Design review of a minibinder against a Haladaptatus protein

The target was the halobacterial output domain-containing protein from an unclassified Haladaptatus.

Target sequence: MDTFDTTTEEIGRQAFEHGDIKEYDGYDPITGTLRVRYATDDEESILLSIVGIVAAVSGQEPYSITPLYDVIDAESLLSVLTTARGNDIKVSFTYEGYPITVSSSGEIIVRLTT

Starting binder sequence: MTKEEKREILEALLRMLARRIEEGTFRSVYIEFELDEPIQKADTAEQYRKVMKRMREMIKELEQ

All structures and outcomes here were computed predictions, and none was confirmed by experiment.

1. E5Q+E8M+I9L ranked far lower than the starting sequence, which remained the working design. On the binder's first helix, I9 had rested against target V80, T83, A84 and I89, while E5 and, marginally, E8 met target T83. The variant could not be placed reliably. Leucine is as hydrophobic as isoleucine but branches differently, so this largely nonpolar patch may be sensitive to shape, although the lost glutamates could also have mattered.

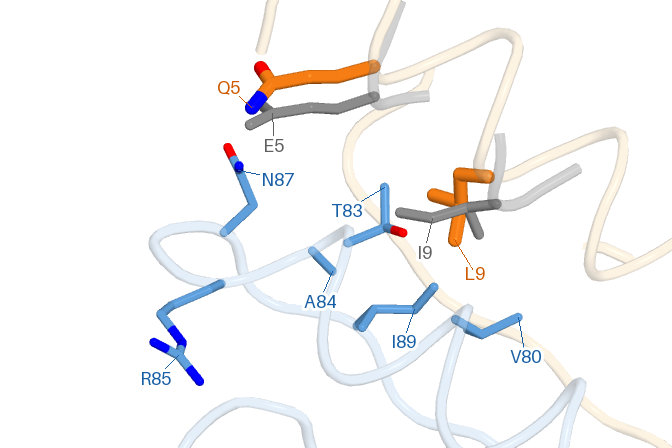
I9L and E5Q near target V80, T83, A84 and I89, with old side chains gray, new ones orange and target residues blue. Throughout, dashed lines are the polar contacts of just the one model drawn; some don't hold up in repeat predictions, and the text doesn't count them.

2. With R15D+R19H+F33E, the modelled interface deteriorated sharply, and the changes were dropped. On the binder helix, R15 had hydrogen-bonded to target S76 and R19 had formed a salt bridge with target D73; binder loop residue F33 had no stable partner. No dependable binding geometry emerged. Removing arginines and adding carboxylates plausibly suited the acidic D73 poorly.

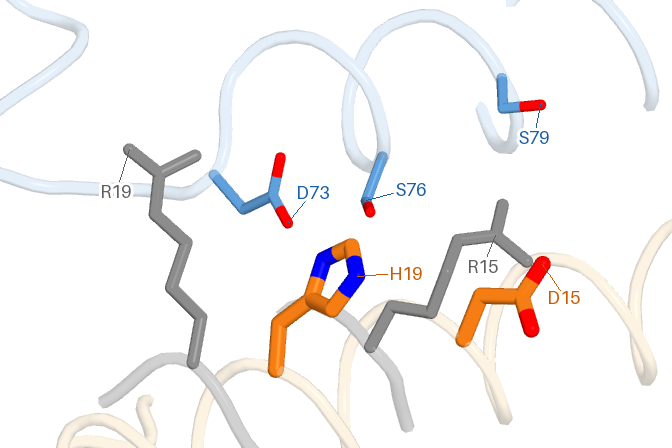
R19H and R15D beside target D73, S76 and S79.

3. E8L+I9S+E34Q ranked lower and was set aside. E34Q removed a binder charge that had sat close to the like charge of target D88, which should have been harmless or helpful. I9S, however, put a small polar group where isoleucine had covered target V80 and I89. Lost nonpolar contact was a reasonable explanation, but the binder's position was too uncertain to check it.

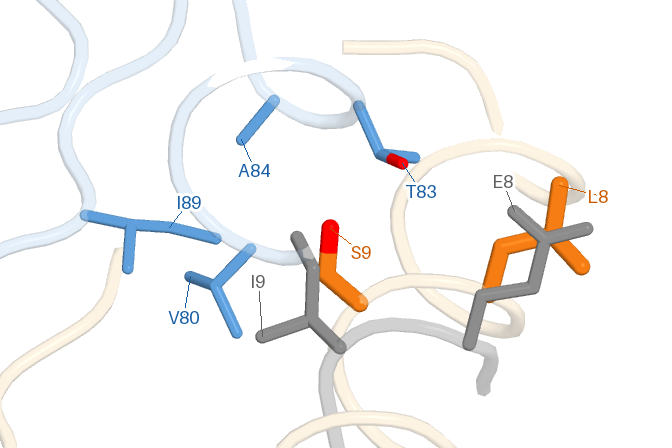
I9S and E8L with target V80, T83, A84 and I89.

4. The design with E8M+I9R+E34R ranked far below the working design. Arginine at binder position 34 could in principle have paired with target D88, but arginine at position 9 brought a charge to the nonpolar patch around target V80 and I89. That cost may have dominated, though there was no trustworthy complex to inspect.

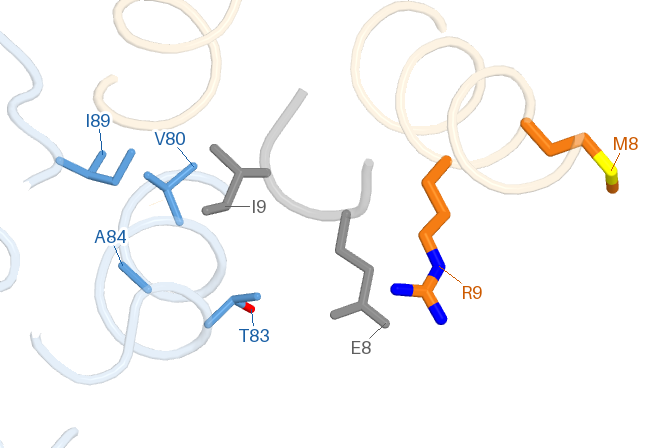
I9R and E8M overlaid on the earlier design's pose, near target V80, T83, A84 and I89.

5. I9F+R15F+M16Q made the modelled interface much worse and was discarded. Binder M16 had lain against target I72, D73, S76 and L77, and glutamine made that position polar. Phenylalanine could not reproduce the hydrogen bond from binder R15 to target S76, and at position 9 it added bulk. Any of these could explain why the binder found no settled position.

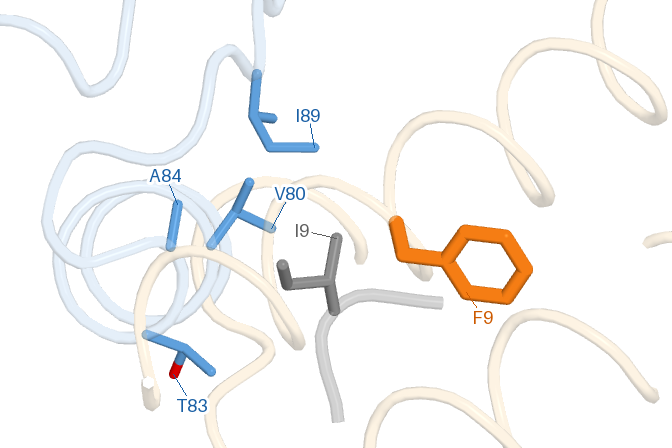
I9F superimposed on the earlier design's pose, with target V80, T83, A84 and I89.

6. E5R+E8Q+E32D ranked far lower, leaving the working design unchanged. The original contacts were modest: binder E5 leaned on target T83, E8 grazed the same residue, and E32, on the binder's strand, only just reached target K90. The new design had no reliable placement, and such light contacts did not explain so large a loss.

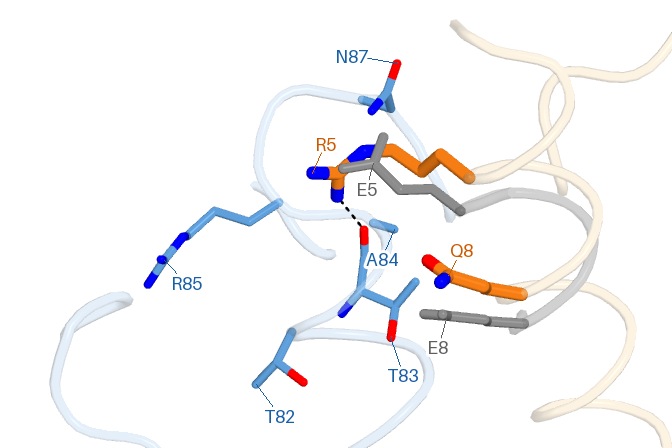
E5R and E8Q near target T83, R85 and N87.

7. Under I9S+M16T+E32W the modelled interface deteriorated severely, and nothing was kept. Binder I9 and M16, which had spread over the target helix from S76 to A84, both became smaller and more polar, while a bulky tryptophan replaced the glutamate near target K90. The docking was uncertain, but thinning the binder's hydrophobic face was a likely contributor.

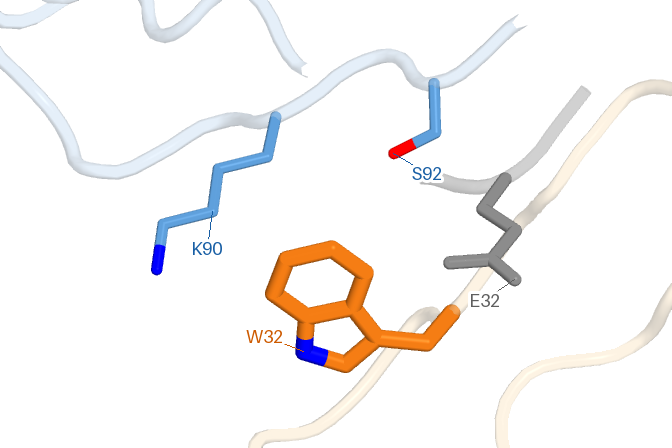
E32W laid onto the earlier design's pose, beside target K90 and S92.

8. L13R+R15Q+E34Y ranked much lower and was not adopted. Binder L13 had been in hydrophobic contact with target V80, which offers nothing to offset an arginine's charge. The other changes altered the binder's hydrogen-bond donor to target S76 and its residue nearest target D88. Without a credible predicted complex, their shares in the loss could not be separated.

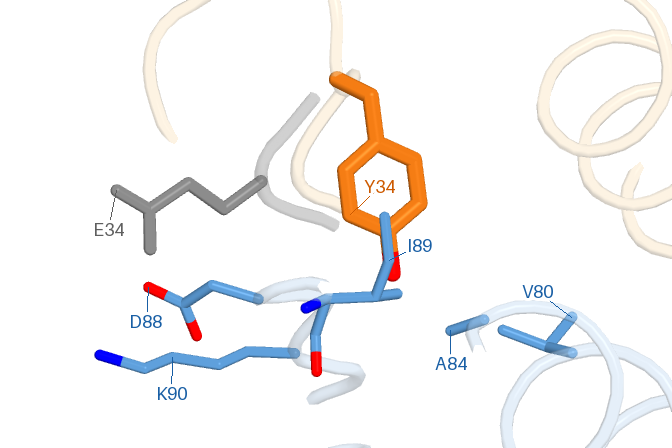
E34Y overlaid on the earlier design's pose, near target D88, I89 and K90.

9. With Y30I+L35G+D43E, the modelled interface improved greatly, and this became the working design. On the binder's strand, Y30 had only brushed target S92, whereas I30 formed a backbone-to-backbone hydrogen bond with it. Binder R27 gained contacts with target D70 and V71, and binder E32 settled against target K90, while binder A12 eased away from target S76. Beta-branched isoleucine favors an extended backbone and may have helped the strands pair. Binder loop positions 35 and 43 made no lasting target contact before or after, but could have contributed indirectly.

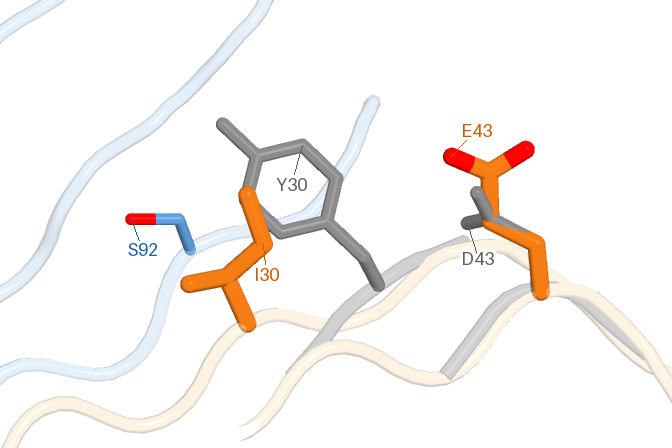
Y30I and D43E with target S92, the old binder laid onto the new pose.

10. R20K+I30T+F33Q ranked far below the new working design and was dropped. Binder R20 had skimmed target Y69 through D73, and binder F33 had lightly met target D88 and I89. Threonine could in principle have kept the backbone bond from I30 to target S92, but the complex was no longer predicted with confidence. Reduced hydrophobicity at positions 30 and 33 was one possible cause.

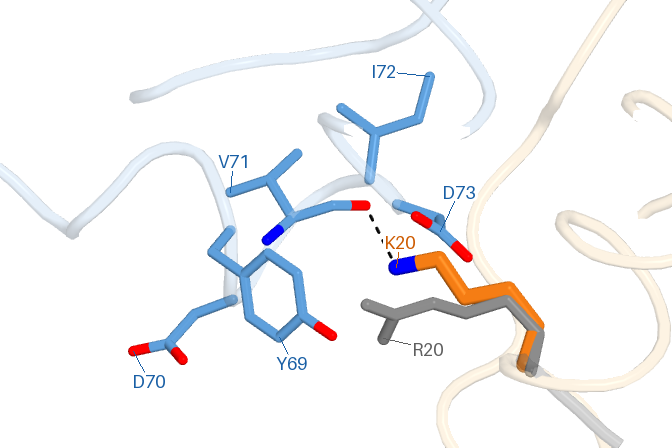
R20K alongside target Y69, D70, V71, I72 and D73.

11. A12I+F33I+E34D caused a large deterioration in the modelled interface, so the working design stood. Binder A12 had sat at the edge of contact with target S76, S79 and V80, where a larger, branched residue might crowd the helices. In the binder loop, F33 lost its ring near target I89, and E34, whose backbone bonded to that of target D88, was shortened. No clear pose remained to show which change was responsible.

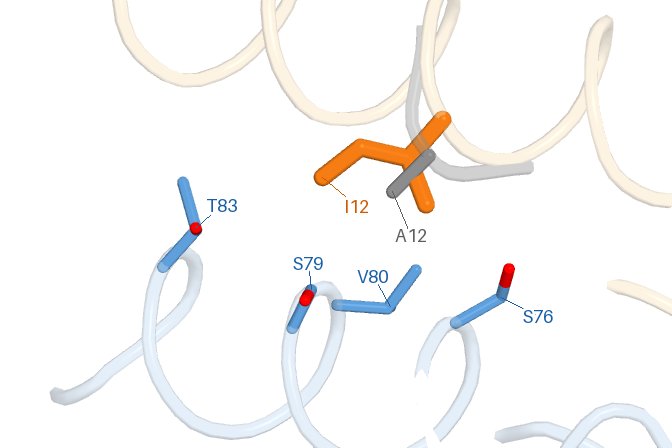
A12I facing target S76, S79, V80 and T83.

12. The design carrying E5M+I9E+V29L ranked far lower and was rejected. I9E placed a carboxylate where the binder had met target T83, A84 and I89, and burying that charge would probably be costly. Binder E5 had also touched target T83, and binder V29 had made glancing contact with target V91 and S92. The variant's own contacts were too uncertain to read.

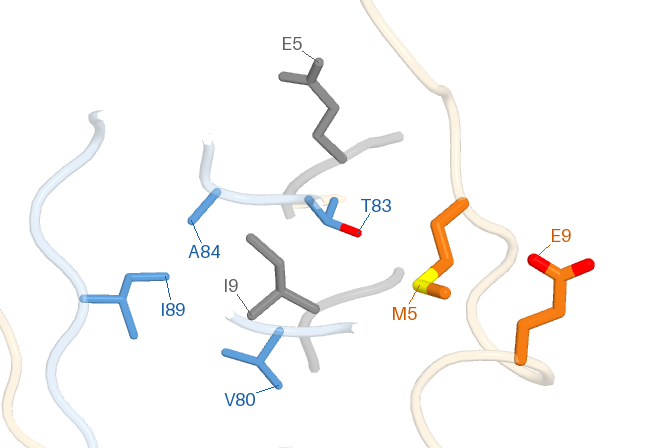
I9E and E5M superimposed on the earlier design's pose, with target V80, T83, A84 and I89.

13. After E8Q+I9Y+M16Y, the modelled interface deteriorated steeply, and the changes were abandoned. Binder E8 and I9 had both contacted target T83, and binder M16 had fitted against target I72, D73 and S76. Rigid, hydroxyl-tipped rings may have matched these surfaces less well than the aliphatic side chains they replaced, though no firm binding mode was available to confirm it.

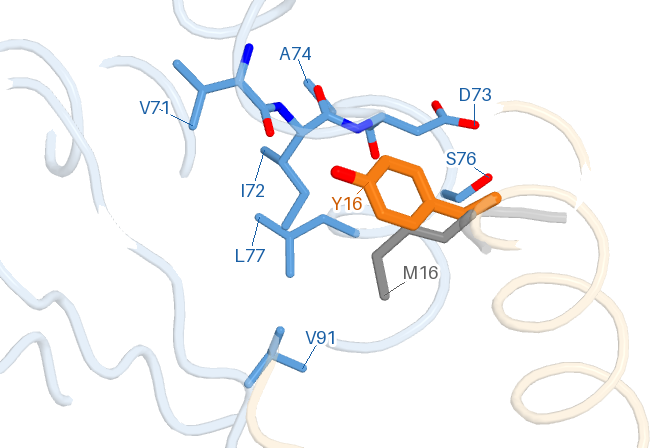
M16Y laid onto the earlier design's pose, among target I72, D73, S76 and L77.

14. L13Y+R27S+I30N ranked far lower and was not carried forward. Binder Y13 scarcely reached target V80, and S27 lost the arginine's hydrogen bond to the target D70 backbone and its contact with V71. Elsewhere, binder I9, M16 and E32 lost target I89, D73 and K90 respectively, while binder M1 picked up I89, and M16 and I31 picked up V80. N30 retained the backbone bond to target S92, so that bond alone was not enough to preserve the ranking.

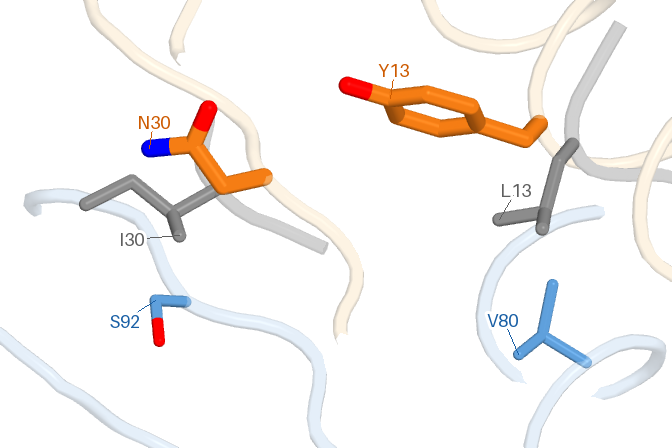
I30N and L13Y with target V80 and S92.

15. R20M+R27N+S28H ranked higher and became the working design. Binder M20 lay against target I72, a nonpolar partner that arginine had only skimmed. In the binder loop, N27 traded the arginine's contacts for hydrogen bonds to the backbone of target V71 and T94, and also rested on T94. H28 stayed as peripheral as serine had been. Binder A12 and T25 gained target V80 and V71 respectively, but binder E5 and E8 left target T83, M16 left target I72, and E23 came near the like charge of target D73. The new contacts suggested M20 and N27 as contributors, though neither was tested alone.

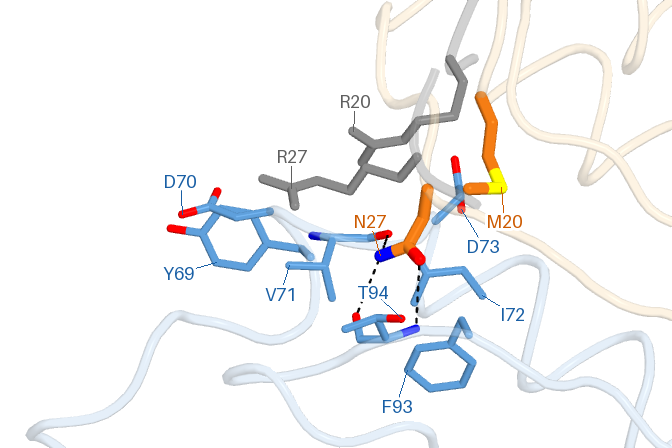
R20M and R27N near target D70, V71, I72 and T94.

16. With E23R+T25I+E34D the modelled interface improved, and all three changes entered the working design. Binder R23 replaced a likely repulsion from target D73 with a salt bridge and also hydrogen-bonded to the target Y69 backbone. Binder I25 kept the contact with target V71 using a more hydrophobic side chain, and D34 kept the backbone pairing with target D88. The charge reversal was the most evident explanation, although it was not isolated. E34D had also appeared in design 11, which suggested that the loss there owed more to A12I or F33I.

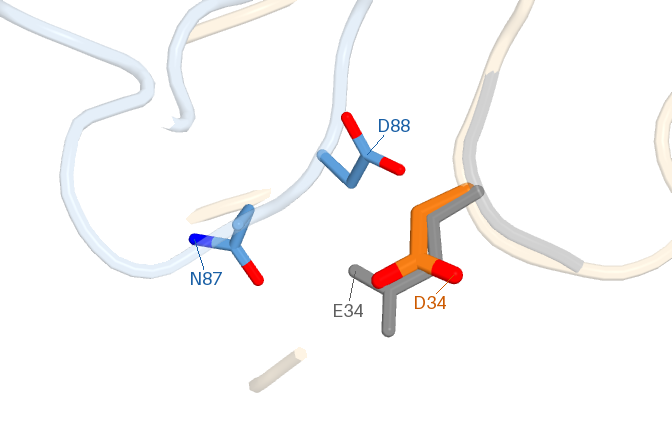
E34D beside target N87 and D88.

17. M16L+R19H+E32M ranked lower, and the working design was retained. Binder L16 still met target S76 and V80 but missed L77, which the longer methionine had reached. H19 hydrogen-bonded to target D73 and S76 but gave up the arginine's salt bridge. M32 preserved both the backbone bond and the contact with target K90, and binder E5 gained a hydrogen bond to target N87. The shorter reach at 16 and the lost charge at 19 may have outweighed the new bonds.

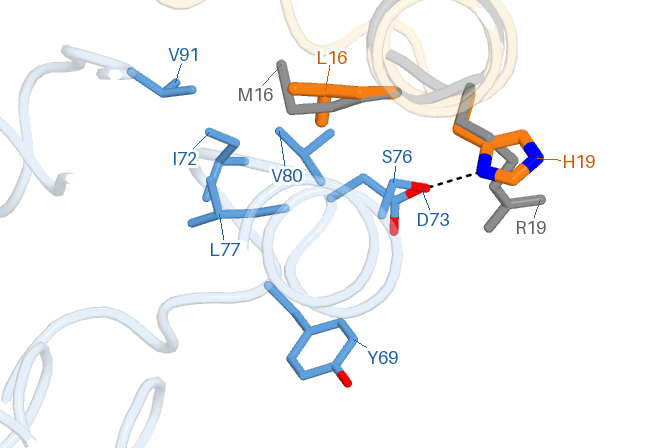
M16L and R19H with target D73, S76, L77 and V80.

Design 16 was the best overall, ranking far above the start with a confidently predicted interface. It carried R20M+E23R+T25I+R27N+S28H+Y30I+E34D+L35G+D43E.

Final binder sequence: MTKEEKREILEALLRMLARMIERGIFNHVIIEFDGDEPIQKAETAEQYRKVMKRMREMIKELEQ

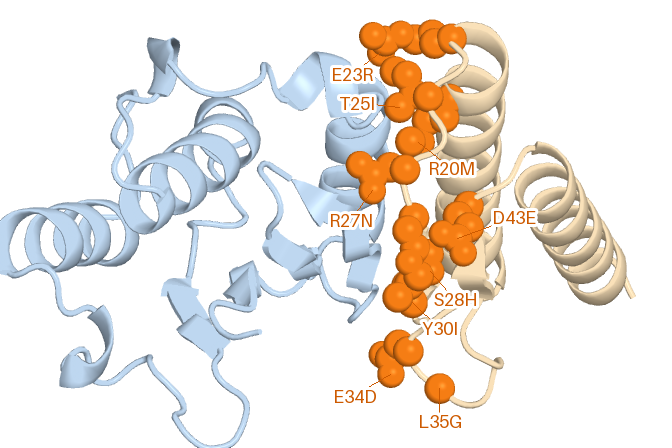
The whole final complex, with the target pale blue, the binder pale orange and side chains that differ from the start as orange spheres.

The predictions favored a binder that engaged both the target's helix and its strand, although changes always came in groups, so preferences at single positions remain inferences. The binder helix did best with an aliphatic face: I9 against target A84 and I89, a small A12 and L13 against V80, a flexible M16 reaching L77, and M20 against I72. Beside that face, arginines at binder positions 19 and 23 complemented target D73.

Beyond the helix, the predictions favored nonpolar binder I25 on target V71, a short amide at 27 bonding to the backbone of target V71 and T94, and F33 on target I89. Binder positions 30, 32 and 34 paired through their backbones with target S92, K90 and D88, with isoleucine the preferred residue at 30. They argued against replacing I9 or M16, since even leucine appeared only in lower-ranked designs. They also disfavored charged or aromatic residues at 13, added bulk at 12, polar residues at 30 and 33, histidine at 19, and acidic side chains facing target D73.